Substitutions in a nanobody against a RodZ-like domain protein

The target is a cytoskeleton protein RodZ-like C-terminal domain-containing protein from Rhodospirillaceae, possibly just one domain of it.

Target sequence: MLAAQGEARVVLRATSDSWILLRRNGALVVRRLLRKGDVYAVPDAEGLTLSVNESGGVEVYVDGRRASGGGGRNGIHLDPNRLKSGH

Starting nanobody: QVQLVESGGGLAKPGGSLRLSCVATGTVGRILFMGWYRQAPGKDRELVAEISSDGSTLYADSVKGRFTISRDDAKNAVYLQMSDLKSEDTAVYYCNIVIYGSRGGRRFLYYYWGQGTRVTVSS

Folding the sequences together gives this model.
């Protein structure tokens, strides 16, 4: 095992160089640059919202499947059940 | 654990073609993403192409239209067909896979990298 992440029901895949912000209850918990092709595991995604500096620069996967939605840039809820119900 | 075996690199002339292969062996779980990155001397490693478990692809702008990525899930393999090769394609090409596994009812990502295969394009 060359690299492992913690539990990750929600995974982000950058389709372009994108700054992401993850907030919980309005508080910033992650600010990170993702390069095109980067895969980022979102641990404990319940209650997190995602903002991206460029619309469509990040795809969201839940339980290994691409989530529908995510065309917006601000406040995308990353709760796994919300992501699954949006298809 | 997982081992990646890369092949298909070598010397090509401008305008030529090469096909890279990468096969994952060992205790391979569900492969979410498979792809190729490259690193030329003096440059940062960059994405070349990536393909997800749902078949969606992502290409660097510099290779779009010339390179085609594909995967064979029965063999746990990823391929890169490189056509219309140019001198700027000269680099070490690294296979990358991201495995999405489950342990104790929880989901984890595991990242594996190959040791690299050299591609040289020169007249």
């Amino acid at each position: 095992m060359l690299a492992a992440q913690g539990e990750a029901r929600v995974v982000l895949r950058a389709t372009s160089d994108s700054w992401i912000l993850l907030r919980r209850n309005g508080a910033l918990v992650v600010r990170r640059l993702l390069r095109k092709g980067d895969v980022y595991a979102v641990p404990d995604a319940e209650g997190l919202t995602l903002s991206v500096n460029e619309s469509g620069g990040v795809e969201v996967y839940v339980d290994g499947r691409r989530a529908s939605g995510g065309g917006g840039r601000n406040g995308i809820h990353l709760d796994p059940n919300r992501l699954k119900s949006g298809h | 654990q997982v081992q990646l075996v890369e092949s298909g690199g070598g010397l090509a002339k401008p305008g030529g073609s090469l096909r890279l292969s990468c096969v994952a062996t060992g205790t391979v779980g569900r492969i979410l993403f498979m792809g190729w990155y490259r690193q030329a001397p003096g440059k940062d490693r960059e994405l070349v192409a990536e393909i997800s478990s749902d078949g969606s692809t992502l290409y660097a702008d510099s290779v779009k239209g010339r390179f085609t990525i594909s995967r064979d899930d029965a063999k746990n393999a990823v391929y890169l067909q490189m056509s219309d090769l140019k001198s700027e394609d000269t680099a070490v090409y690294y296979c990358n896979i991201v495995i999405y596994g489950s342990r104790g009812g929880r989901r984890f990502l595991y990242y594996y990298w190959g040791q690299g295969t050299r591609v040289t394009v020169s007249s």

Numbering is sequential along each chain, with no antibody scheme. The starting design lays CDR3 along the target's first nine residues, pairing backbone with backbone. In CDR1, Phe33 rests on target Arg13, Val39 and Tyr61. The binder's Glu50, Asp54 and Asp61 form salt bridges with target Arg13, Arg66 and Lys36, respectively.

All structures and binding changes here are computed, not measured. Each variant is built on and compared with the best design so far, called the reference.

1. Problem: What does proline in place of Arg106 in CDR3 do? Solution: It is predicted to destabilize the complex, so the reference stays. Arg106 lies against target Glu7, and proline removes a complementary charge while restricting the backbone. Either could matter, but the variant cannot be placed reliably.

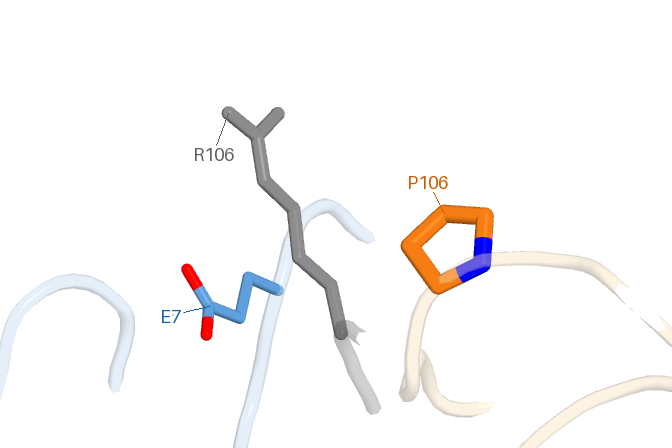
Proline (orange) in place of Arg106 (gray), laid onto the reference pose beside target Glu7 (blue). The close-ups each come from a single predicted structure, whose polar contacts are dashed; the text goes by what most predictions agree on, which may be fewer bonds.

2. Problem: How does CDR3 fare with asparagine in place of Arg106 and isoleucine in place of Tyr110? Solution: The modelled interaction gets much weaker, and both are dropped. The original residues touch target Glu7 and Ala4. Losing a charge and a broad ring may loosen the loop, though no dependable pose confirms this.

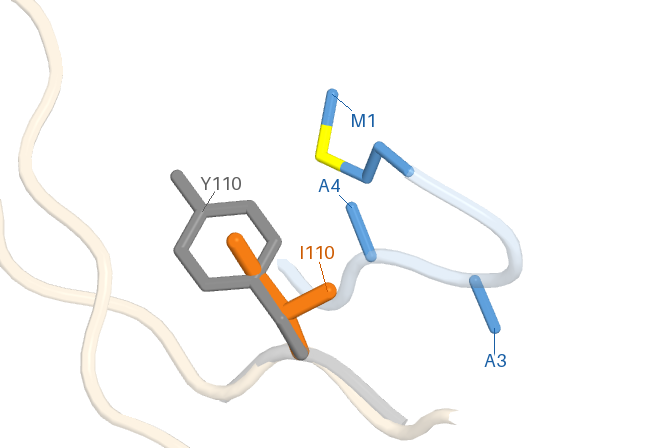
Isoleucine in place of Tyr110, overlaid on the reference pose near target Met1, Ala3 and Ala4.

3. Problem: What follows from tyrosine in place of Phe108 and valine in place of Leu109, both in CDR3? Solution: The predicted effect is positive, making this the reference. Tyr108 keeps the ring contact with target Gly6 and Glu7. Val109 retains target Ala41, loses Val11 and shifts its backbone hydrogen bond from Gln5 to Gly6. Binder Tyr100 and Tyr111 gain hydrogen bonds to target Asp63 and Ala41. Valine's preference for extended backbones may help, but neither substitution is tested alone.

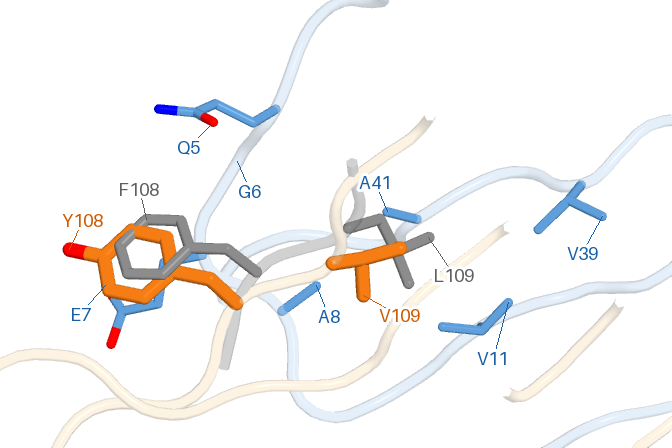
Tyrosine in place of Phe108 and valine in place of Leu109, with target Gly6, Glu7, Val11 and Ala41.

4. Problem: What about glycine in place of Leu32 in CDR1 and proline in place of Tyr111 in CDR3? Solution: The pair is predicted to destabilize the complex greatly and is discarded. Leu32 touches target Gly64, while Tyr111 bonds to the backbone of target Ala3, Val39 and Ala41. The new pose is uncertain, but glycine's missing side chain and proline's missing amide hydrogen are plausible liabilities.

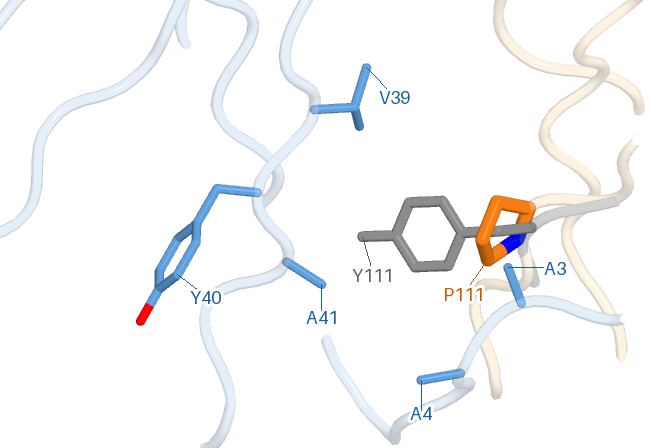
Proline in place of Tyr111, overlaid on the reference pose near target Ala3, Val39 and Ala41.

5. Problem: What happens with phenylalanine in place of Tyr100 in CDR3? Solution: The modelled interaction gets stronger, and Phe100 is carried forward. The ring still lies against target Asp63 and Gly64, but the hydrogen bond to Asp63 disappears. That bond may repay no more than the cost of stripping water from its partners.

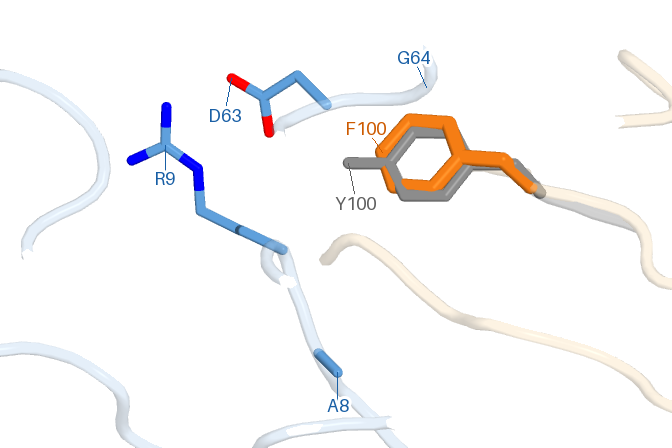
Phenylalanine in place of Tyr100, beside target Asp63 and Gly64.

6. Problem: What comes of alanine in place of both Ser52 in CDR2 and Arg107 in CDR3? Solution: This variant is predicted to stabilize the complex and becomes the reference. Position 52 only grazes the target either way. Ala107 keeps the backbone bond to target Ala8, giving up a salt bridge with Asp63 but removing a positive charge near target Arg9 and Lys84. Binder Trp113 also gains contact with target Ala3. Reduced repulsion may contribute, although the substitutions' effects cannot be separated.

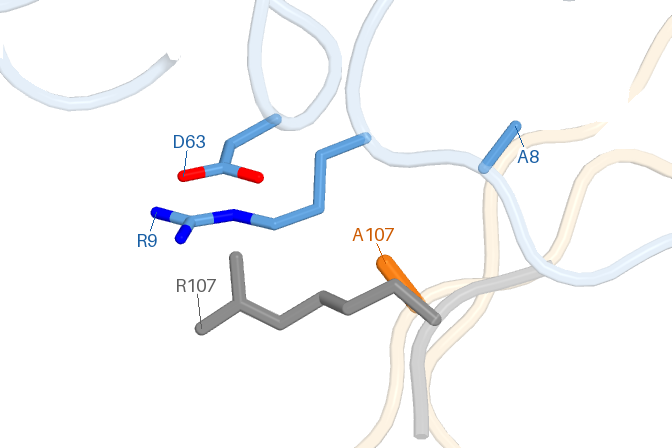
Alanine in place of Arg107, with target Ala8, Arg9 and Asp63.

7. Problem: How do tyrosine in place of Phe100 and valine in place of Tyr108 compare with the reference? Solution: The predicted effect is strongly negative, and neither is kept. Tyr100 regains its bond to target Asp63, but Val108 only brushes target Gly6 and Glu7, and Trp113 leaves target Ala3. Valine is probably too short to cover this stretch as a ring does, and the variant also undoes an earlier gain.

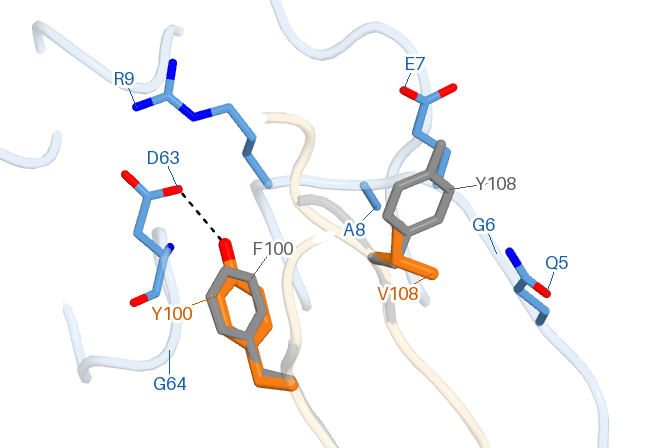
Tyrosine in place of Phe100 and valine in place of Tyr108, with target Gly6, Glu7 and Asp63.

8. Problem: In CDR2, what do aspartate in place of Glu50 and valine in place of Ile51 do? Solution: The predicted effect is roughly neutral, so the reference stands. The shorter acid still reaches target Arg13, and position 51 remains peripheral. The preserved salt bridge may explain the tolerance, even though Tyr108 loses contact with target Gly6.

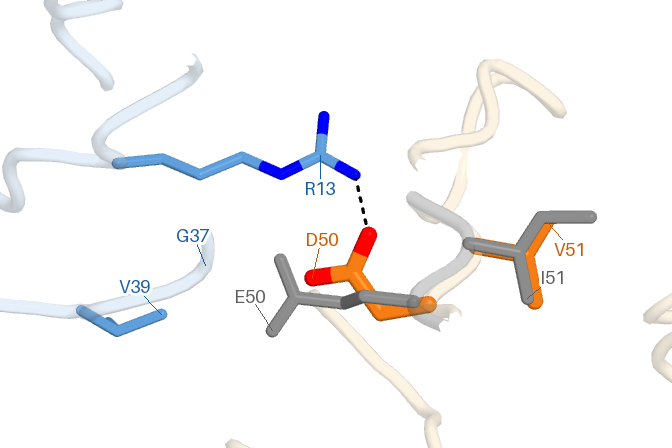
Aspartate in place of Glu50 and valine in place of Ile51, near target Arg13.

9. Problem: What results from tyrosine in place of Arg103 and serine in place of Tyr112 in CDR3? Solution: The modelled interaction gets weaker, and the pair is dropped. Position 103 has little contact before or after. Ser112 gives up the packing against target Met1 and Leu2, while binder Tyr110 and Trp113 lose contacts with the same tail. A new contact between Val109 and target Ala8 apparently does not compensate.

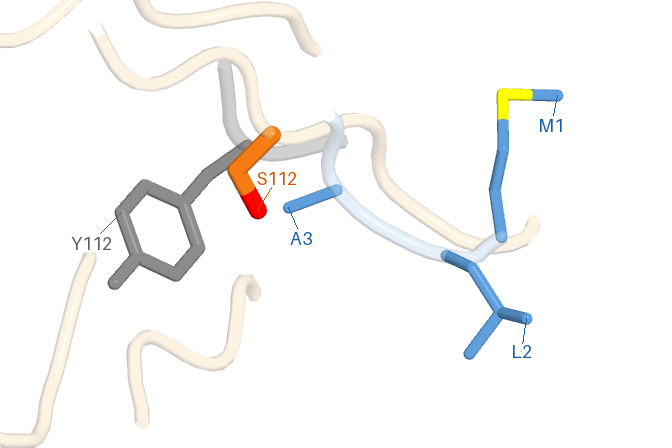
Serine in place of Tyr112, beside target Met1, Leu2 and Ala3.

10. Problem: What is the effect of histidine in place of both Ala52 and Tyr111? Solution: A large destabilization is predicted, leaving the reference unchanged. His52 reaches target Tyr61 and Gly64, but binder Ser56 loses its bond to target Arg13. His111 holds target Val39 while losing bonds to Ala3, Ala4 and Ala41. Crowding at 52, looser pairing at 111, or both may be responsible.

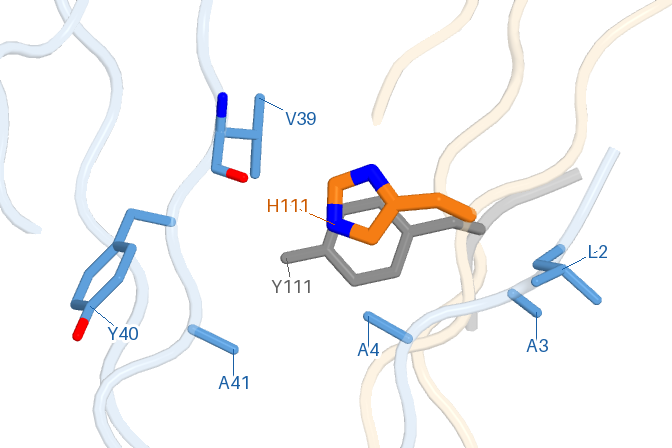
Histidine in place of Tyr111, with target Ala3, Ala4, Val39 and Ala41.

11. Problem: How does the complex respond to tyrosine in place of Phe33 and aspartate in place of Tyr111? Solution: The modelled interaction gets far weaker, and the variant is set aside. It adds a hydroxyl where Phe33 meets target Arg13, Val39 and Tyr61, and replaces another ring on Val39 with a charge. Without a trustworthy pose, the loss cannot be traced to either.

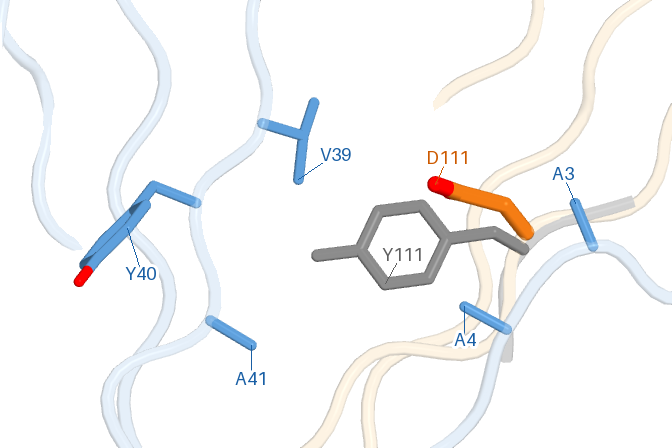
Aspartate in place of Tyr111, overlaid on the reference pose near target Ala4 and Val39.

12. Problem: What does arginine in place of Tyr111 do alone? Solution: Its predicted effect is negative, so it is not adopted. Arg111 keeps the backbone bond to target Ala3 and meets Gln5, but abandons Ala4, Val39 and Ala41. Binder Leu47, Val109 and Tyr110 also lose contacts, suggesting that the long cation unsettles the wider interface with little in return.

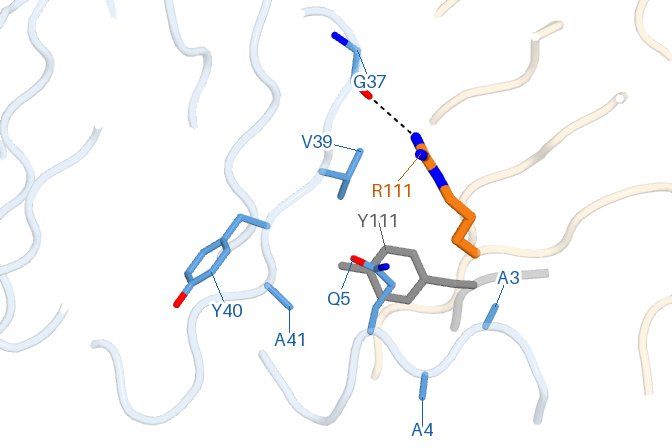
Arginine in place of Tyr111, with target Ala3, Gln5 and Val39.

13. Problem: What about glycine in place of Ala107 and isoleucine in place of Tyr111? Solution: The modelled interaction is essentially unchanged, and the reference remains. Their contacts with target Arg9, Val39 and Ala41 go, while backbone bonds to Ala8, Ala3 and Ala4 survive. In this arrangement, backbone pairing seems to matter more than these side chains.

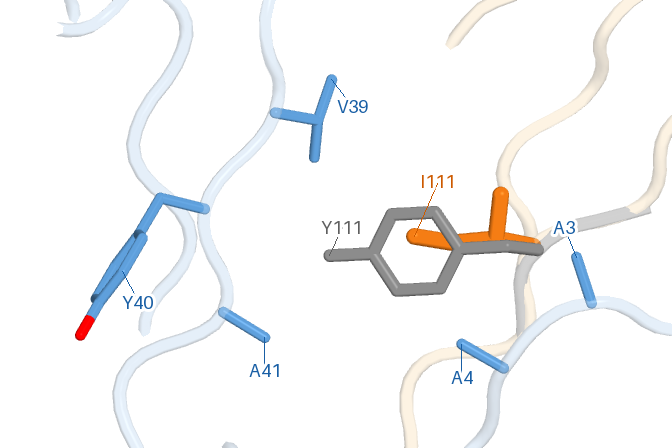
Isoleucine in place of Tyr111, near target Ala3, Ala4 and Val39.

14. Problem: What follows from aspartate in place of Tyr111 and arginine in place of Tyr112? Solution: The pair is predicted to stabilize the complex greatly and gives the new reference. Asp111 trades the tyrosine's contacts for target Leu2, and Arg112 has no lasting target partner. The target's tail appears to rearrange, as its Met1 now bonds to framework Tyr37 instead of Trp113. Binder Arg30 and Leu32 gain packing against target Gly64 and Val11, while Leu47 and Tyr110 lose some. This reseating may underlie the gain, which the new side chains' own contacts do not explain.

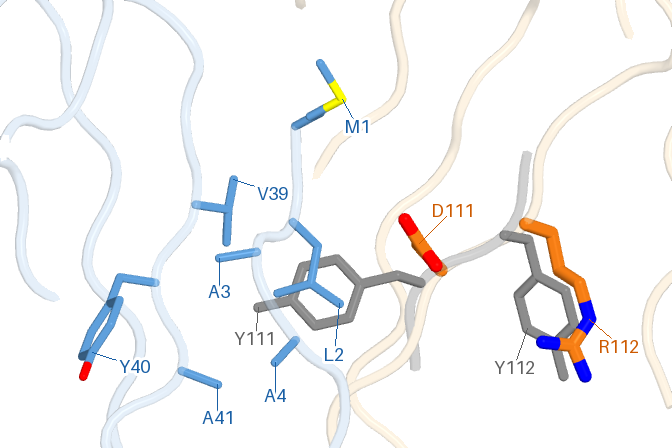
Aspartate in place of Tyr111 and arginine in place of Tyr112, with target Met1, Leu2 and Val39.

15. Problem: On this reference, what does tyrosine in place of Phe100 do? Solution: The predicted effect is negligible, and Phe100 stays. Both rings contact target Arg9, Asp63 and Gly64, with tyrosine adding a hydrogen bond to Asp63. Again that bond brings no evident advantage, though here it carries no clear penalty.

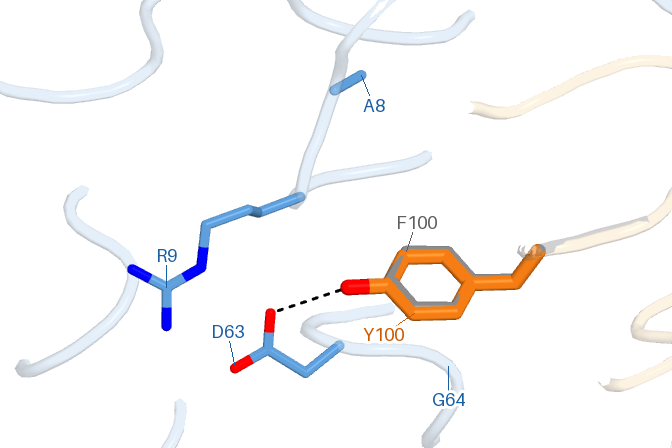
Tyrosine in place of Phe100, beside target Arg9, Asp63 and Gly64.

16. Problem: How do tyrosine in place of Phe33 and isoleucine in place of Leu58 fare? Solution: They are predicted to destabilize the complex severely and are not kept. Phe33 and CDR2's Leu58 both lean on target Arg13, with Leu58 also reaching target Thr15. No reliable pose emerges. Both variants containing Tyr33 fare badly, hinting that the hydroxyl fits poorly, but neither isolates it.

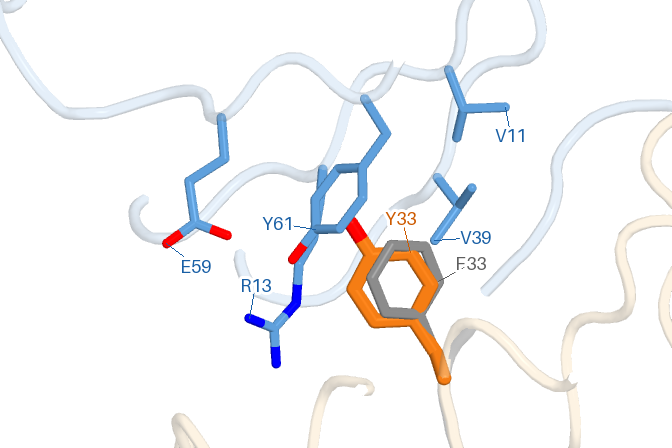
Tyrosine in place of Phe33, overlaid on the reference pose near target Arg13, Val39 and Tyr61.

17. Problem: What happens with aspartate in place of Tyr108 and phenylalanine in place of Tyr110? Solution: The predicted effect is sharply negative, so the reference holds. Tyr108 covers target Gln5 through Glu7 and hydrogen bonds to Gln5, which Tyr110 also touches. Aspartate removes a ring and could repel Glu7, but the pose is unresolved and Phe110 may contribute.

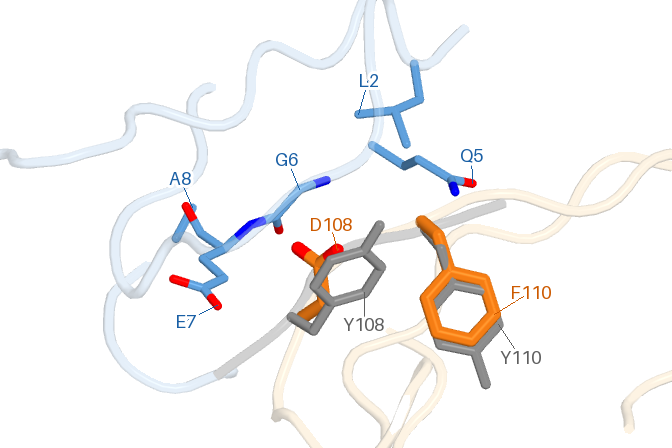
Aspartate in place of Tyr108 and phenylalanine in place of Tyr110, overlaid on the reference pose near target Gln5, Gly6 and Glu7.

The best design is variant 14, whose modelled interaction is far stronger than the starting design's. It carries Ala52, Phe100, Ala107, Tyr108, Val109, Asp111 and Arg112, and its interface is confidently predicted.

Final sequence: QVQLVESGGGLAKPGGSLRLSCVATGTVGRILFMGWYRQAPGKDRELVAEIASDGSTLYADSVKGRFTISRDDAKNAVYLQMSDLKSEDTAVYYCNIVIFGSRGGRAYVYDRWGQGTRVTVSS

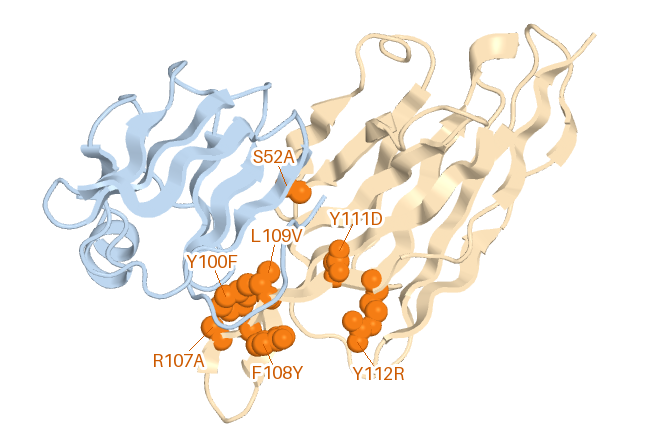
The final complex, with the target pale blue, the binder pale orange and side chains that differ from the start as orange spheres.

The predictions favor a binder that pairs its CDR3 backbone with the target's N-terminal stretch, using a small residue at 107, an aromatic ring at 108 and valine at 109. Phe33 covers the target patch around Val39 and Tyr61, and phenylalanine at 100 does at least as well as tyrosine. Acids at 50, 54 and 61 meet target Arg13, Arg66 and Lys36, while Arg106 complements target Glu7. Asp111 and Arg112 are favored as a pair, with no evidence that either helps alone.

The predictions argue against proline at 106 and arginine at 111. With less certainty, because these come with other substitutions, they also disfavor valine or aspartate at 108, tyrosine at 33, histidine at 52, proline or histidine at 111, and serine at 112.